# A nanobody against an NTF2-like protein

The target is a nuclear transport factor 2-like protein from Comatulida, possibly a single domain of it, and the binder is a nanobody, numbered sequentially along its chain.

Target: MTAANPDPSQLLAQQFTGYFYEKFQSNREQLAPLFEETSTMTFEGACFKGREQIMAKLMSLPMNMQRILSTADCQALDNTFFIVFIVGQVKSDDDHPHGFAETFLLKNVNGQISIMNSFFRLILHNV

Starting nanobody: EVQLVESGGGLVQAGGSLRLSCVASGITLSMGLIAWYRQPPGNERDWVATIMFNMTQYADSVKGRFTVSRDNAKNTLYLQMNSLEPEDTATYYCWDFFRGIWGQGTLVTVSS

In silico complex, binder last:
Amino acid sequence: MTAANPDPSQLLAQQFTGYFYEKFQSNREQLAPLFEETSTMTFEGACFKGREQIMAKLMSLPMNMQRILSTADCQALDNTFFIVFIVGQVKSDDDHPHGFAETFLLKNVNGQISIMNSFFRLILHNV
Amino acid sequence: EVQLVESGGGLVQAGGSLRLSCVASGITLSMGLIAWYRQPPGNERDWVATIMFNMTQYADSVKGRFTVSRDNAKNTLYLQMNSLEPEDTATYYCWDFFRGIWGQGTLVTVSS
């Protein structure tokens, strides 16, 4: 039995989410270049459009908010767009960890990646 | 017009070291997802390592022995290979995920 090569899209998922969550924790403002003026983020149902609104929301979240990735999946829609789906746990302050799901639609522009769309939802005990 | 060119391969004895280079033209490596693969004689290409931004991943077989780094000024990706084993003998390729482009490869032969 031989080990198969990892799926290239899975490598993208792991590399991107690793970067995003590391910068979110350690130097959140460095995420700004990943967003474009046409980017949108839905965070717990609220919509933020454009780099400024998105970054303002991200910077408003607790500075000790930590995301622990459980799984990340990626599908290439074509040569330009990739969907990344993440499930993990988030912990902030003295709260118990909560599950979360996050999705990114990534756009490849000449080898550079940007976030076109994202969705973040806490997975709570009751809907 | 977009090219990836590997170099630095050669013959080395087991336990030795080599540094491979992947020079890119027509693209900027610092923002891409770039990988090293290797093809042992008579076998399929195997994933070795990947870099995107400052994040790196390695195949278990090379972890701790191989290191990927990047020189943005020279638009060059490096693969530092230490503690080489005969099983590391292969043609090494760099690969640009987003463009689907392979380099031509550089041969590494590790003698026992």

The nanobody lies across a target helix and neighbouring strands. Its CDR2 covers target Q14, Q15 and Y19, while CDR1 touches target L12 and Q112. CDR3 spans target P8, F82 and the turn from N108 to I113, and framework R45 and W47 hydrogen-bond to target N5.

Every structure and every effect on binding described here is computed, not measured. Each mutant is compared with the parent sequence, the best design up to that point.

## CDR1 against the helix

With L33M, the binder likely ranks above the starting sequence. Leucine packs against target L12, whereas methionine reaches target L11 as well, and binder R99 gains a contact with target G111. A longer, flexible, nonpolar side chain seems to suit this pair of leucines. The mutant becomes the parent.

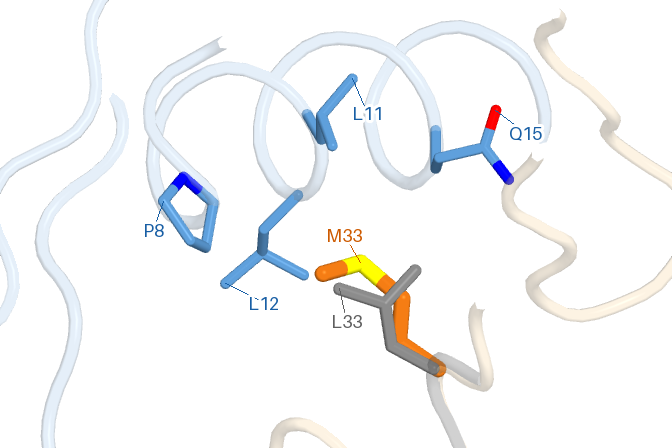
L33M beside target P8, L11, L12 and Q15, with the old side chain in gray, the new in orange and target residues in blue. The close-ups each come from a single predicted structure, whose polar contacts are dashed; some don't hold up in repeat predictions, and the text doesn't count them.

## The CDR3 tip and the strands

Relative to the parent, F53M/F98G is predicted to bind far worse. In CDR2, methionine keeps target Y19 but gives up target L34 and I113. In CDR3, F98 nestles among target L12, F82, N108, G111 and I113, whereas glycine only grazes N108. Emptying this largely hydrophobic site is a plausible cause, though the two mutations are not separated.

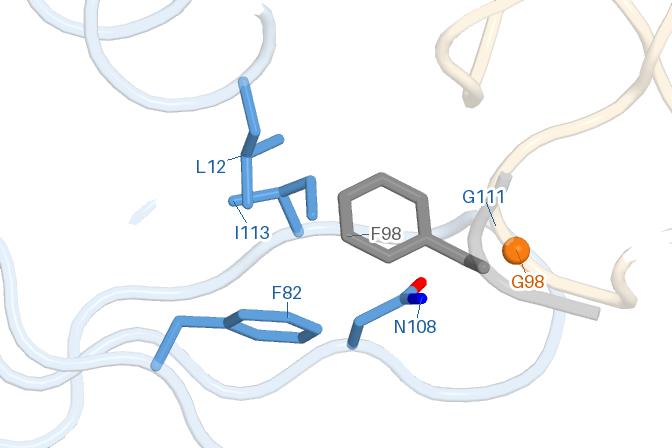
F98G with target L12, F82, N108, G111 and I113.

The predicted consequence of G32N/F98I/R99L is greatly weakened binding. Binder N32 adds a hydrogen bond to the backbone of target G111, but I98 loses target L12 and G111 and the backbone bond to N108. Leucine at 99 cannot reproduce arginine's hydrogen bond to the target N110 backbone. The CDR3 losses appear to outweigh the gain.

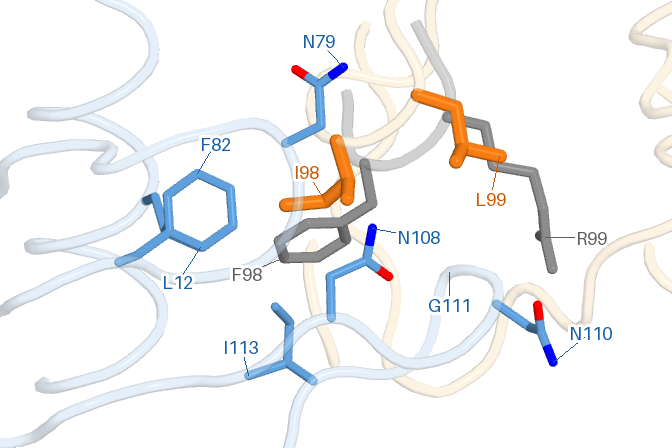
F98I and R99L with target L12, N79, F82, N108, N110, G111 and I113.

## The flanks of the site

The mutant M31R/M52L/F53L is predicted to outperform the parent. Where M31 only packs against target Q112, R31 also hydrogen-bonds to the backbones of target P33 and I113 and pairs its own backbone with I113. Arginine's reach and multiple donors suit exposed carbonyls.

In CDR2, L52 keeps target Q15 and trades L12 and I113 for F16, while L53 keeps target Y19 and L34 but loses I113. Binder N54 loses its bond to target E22 and settles against Y19. The arginine's bonds are an attractive explanation, but no mutation is isolated. All three are carried forward.

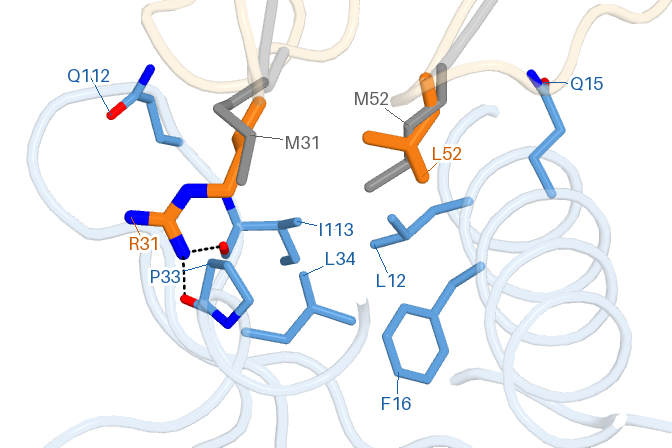
M31R and M52L with target L12, Q15, F16, P33, L34, Q112 and I113.

With F97D/R99L, the binder likely ranks far below the parent. F97 packs between target P8 and F82, whereas aspartate forms a salt bridge with target K57 in a different pose. L99 finds no lasting partner. The salt bridge evidently fails to compensate for leaving the original site.

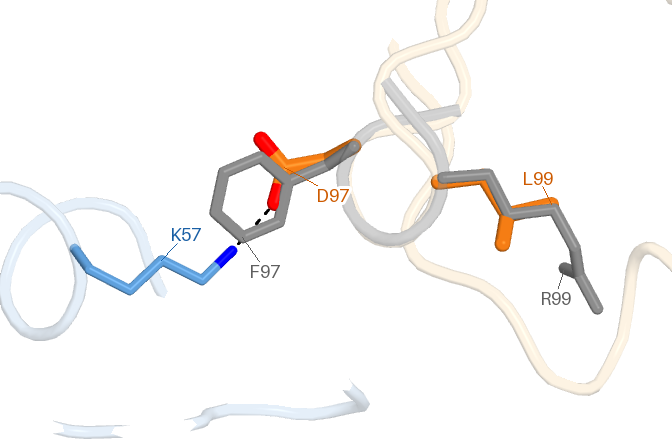
F97D and R99L near target K57, with the old binder laid onto the new pose.

## CDR2 along the helix

L29H/M55Q is predicted to bind better than the parent. Binder 29 goes from brushing target Q112 to having no stable contact. Q55 retains methionine's packing on target Q15, G18 and Y19 and its backbone bond to Q15, and adds a hydrogen bond to target E22. Binder N54 regains its own bond to E22. An amide seems well matched to this acidic edge, although H29 may also contribute. Both mutations join the parent.

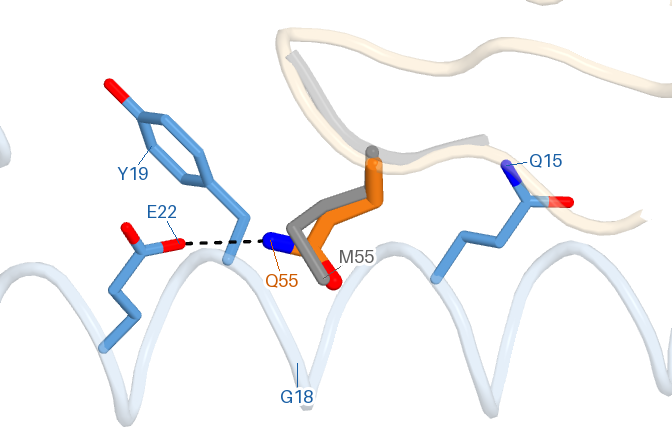
M55Q with target Q15, G18, Y19 and E22.

The expected result of T50S/Q57K is preserved binding. Serine swaps threonine's packing on target Q15 for an extra hydrogen bond to it. Lysine loses target L11 but, like glutamine, bonds to target Q14 and lies against Q14 and Q15. These glutamines apparently accept more than one kind of polar partner. The parent is retained.

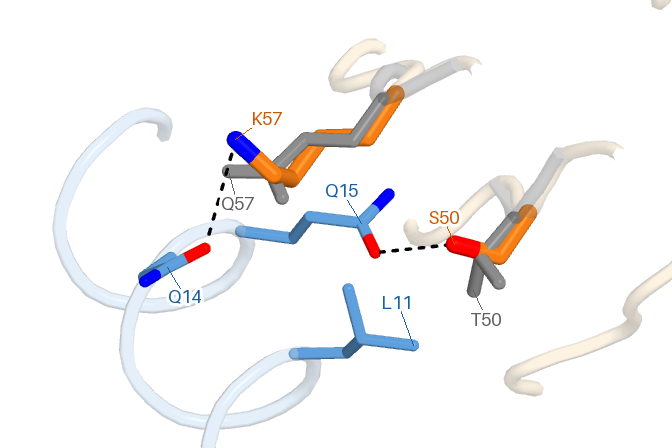
Q57K and T50S with target L11, Q14 and Q15.

## The CDR3 aromatics and the CDR2 turn

F97K is predicted to underperform the parent by a wide margin. The ring's contacts with target P8 and F82 give way to a model with no reliable placement of the binder. As a single mutation, this shows that position 97 matters in the prediction. Together with the aspartate mutant, it suggests that this nonpolar patch rejects charge of either sign.

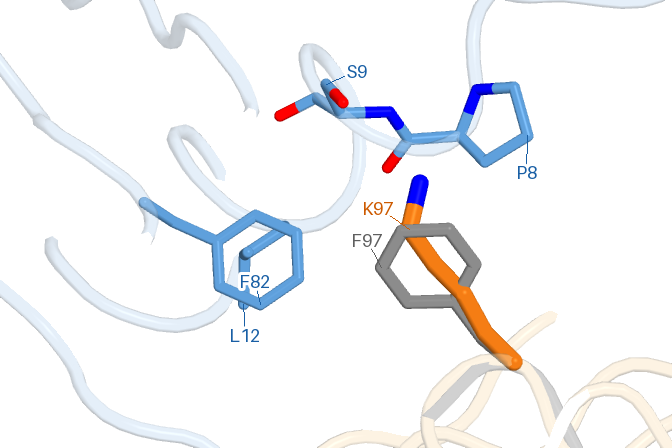
F97K laid onto the earlier pose, with target P8, S9, L12 and F82.

With N54R/F98N, the binder likely falls far below the parent. The mutations replace an asparagine that touches target Y19 and bonds to E22, and put a small polar group in place of the phenyl ring at 98. No convincing pose emerges, so nothing shows whether arginine could pair with target E22.

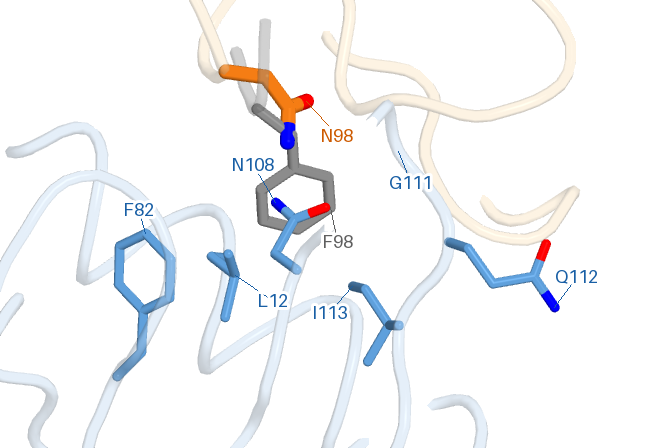
F98N with target L12, F82, N108, G111, Q112 and I113.

Relative to the parent, I51N/L53D/F98L is expected to bind much worse. The binder adopts another pose, in which L98 meets target F43, L61 and L122. Binder 51 shifts from grazing target Q15 to grazing L124, and D53 has no steady partner where leucine rested on target Y19. Weakening two hydrophobic contacts at once may release the original arrangement.

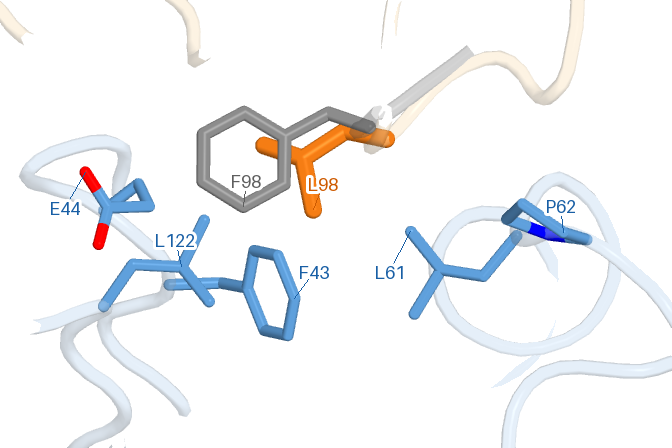
F98L with target F43, E44, L61, P62 and L122, the old binder laid onto the new pose.

## The backbone groups beside the turn

The computed consequence of R31E/L53S/R99L is sharply weakened binding, with no dependable pose. Neither glutamate nor leucine can donate the side-chain hydrogen bonds that the arginines make to the backbones of target P33, I113 and N110. Serine offers target Y19 little nonpolar surface. Any of these changes could contribute.

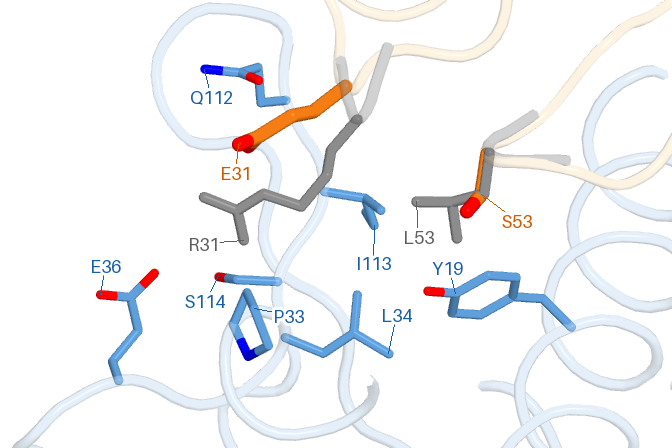
R31E and L53S laid onto the earlier pose, with target Y19, P33, L34, E36, Q112, I113 and S114.

R31Q/T56N is expected to perform far below the parent. Glutamine still packs against target Q112 but makes none of arginine's hydrogen bonds. Binder 56 only skims target Q15 before and after. The contacts therefore point to position 31, where a shorter, neutral donor seems inadequate, though an indirect effect of N56 remains possible.

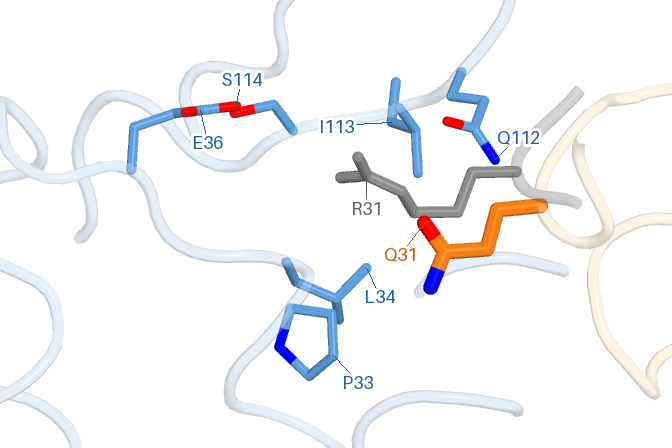
R31Q with target P33, L34, E36, Q112, I113 and S114.

With F98Y, the binder likely ranks far below the parent. Tyrosine keeps target L12, F82, N108 and I113, including the backbone bond to N108. However, both it and binder R99 lose target G111, while binder F97 gains target L12. These modest shifts do not fully explain so large a drop. The site may lack room or a partner for the hydroxyl.

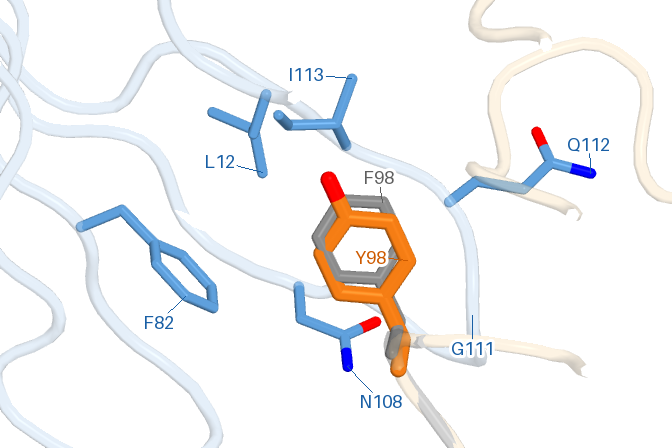
F98Y with target L12, F82, N108, G111, Q112 and I113.

## The helix face and its polar rim

R31G/L52F/N54S is predicted to bind worse than the parent. Glycine keeps only a backbone bond to target Q112, and serine loses the bond to target E22 and most of the contact with Y19. F52 adds target L12 and I113 to leucine's Q15 and F16, and binder L53 and F97 pick up target F16 and L12, respectively. The extra packing may soften the loss of hydrogen bonds without repaying it.

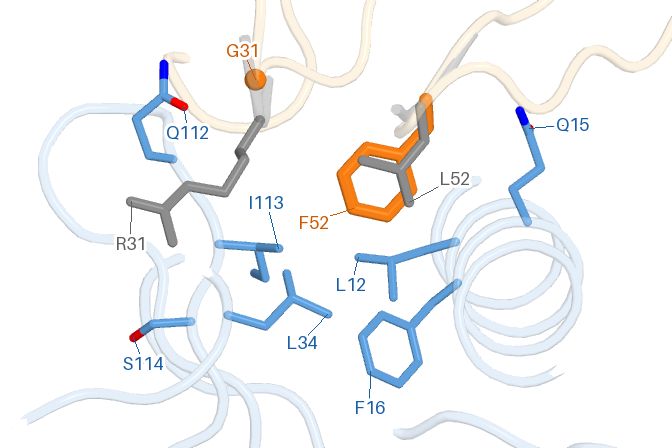
R31G and L52F with target L12, Q15, F16, L34, Q112, I113 and S114.

For N54I/Q57E, the prediction is greatly weakened binding, and the binder finds no well-defined position. Isoleucine cannot make asparagine's bond to target E22. Glutamate puts a negative charge where glutamine lies against target L11, Q14 and Q15. Since lysine is tolerated at 57 alongside T50S, a donor may be needed there, but the two mutations cannot be disentangled.

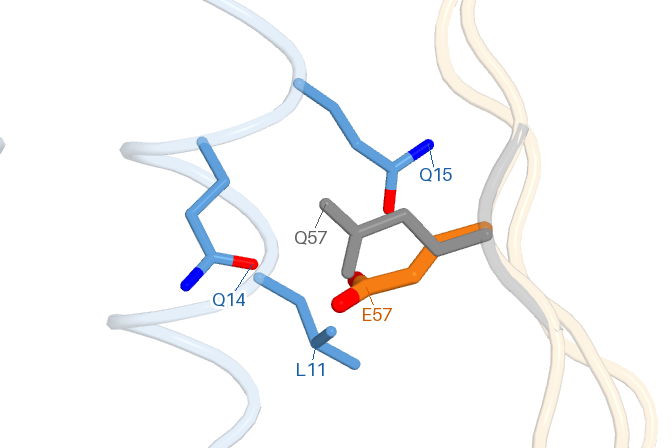
Q57E laid onto the earlier pose, with target L11, Q14 and Q15.

M33L/Q55H/F98L is predicted to underperform the parent. L33 here touches target L11 and L12, just as methionine does, so reaching L11 cannot be methionine's whole advantage. H55 keeps glutamine's packing, but neither it nor binder N54 bonds to target E22. L98 stays in its site, losing target L12 and gaining Q112. Leucine can thus occupy this position, and the lost E22 bonds may share responsibility for the decline.

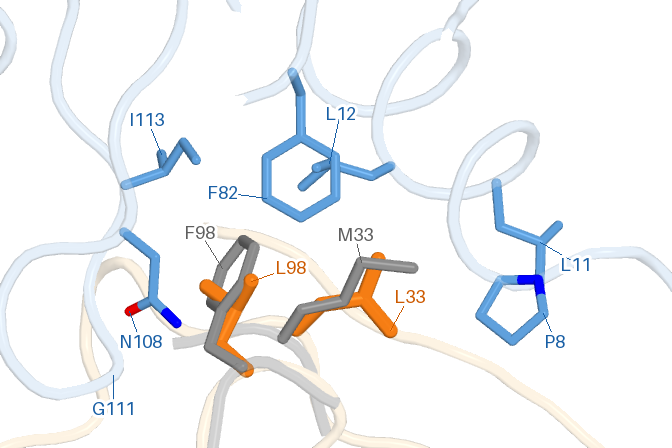
F98L and M33L with target P8, L11, L12, F82, N108, G111 and I113.

## What the target asks of a binder

The best design carries L29H/M31R/L33M/M52L/F53L/M55Q. It has a confidently modelled interface and is predicted to bind far better than the starting nanobody.

Final nanobody: EVQLVESGGGLVQAGGSLRLSCVASGITHSRGMIAWYRQPPGNERDWVATILLNQTQYADSVKGRFTVSRDNAKNTLYLQMNSLEPEDTATYYCWDFFRGIWGQGTLVTVSS

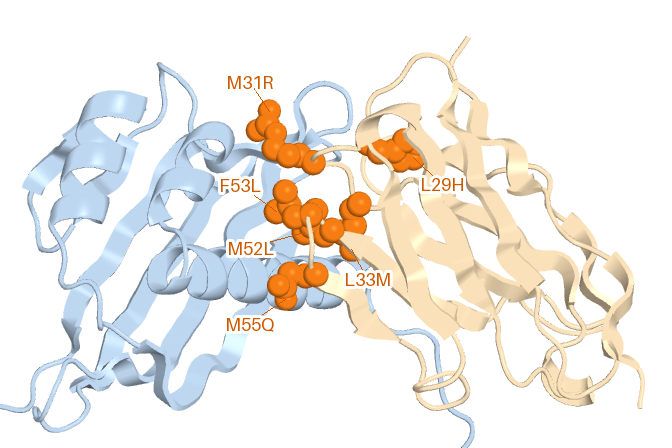
The whole final complex, with the target pale blue, the binder pale orange and side chains that differ from the start as orange spheres.

The predictions favor a hydrophobic centre. Phenylalanine at binder 97 covers target P8 and F82, and another at 98 fits among target L12, F82 and I113. Methionine at 33 meets target L11 and L12, and leucines at 52 and 53 serve against target F16 and Y19.

Around this centre they favor hydrogen-bond donors, although that evidence comes from combined mutations. Arginines at binder 31 and 99 reach target backbone groups, and amides at 54 and 55 meet target E22. Binder 50 and 57 tolerate a paired change to serine and lysine.

The changes to avoid are charge at binder 97, a smaller or more polar residue at 98, even tyrosine, and loss of the donors at 31, 54 or 99. Mutants with acids at 31, 53 or 57 also fare poorly in the predictions, though always in company with other mutations.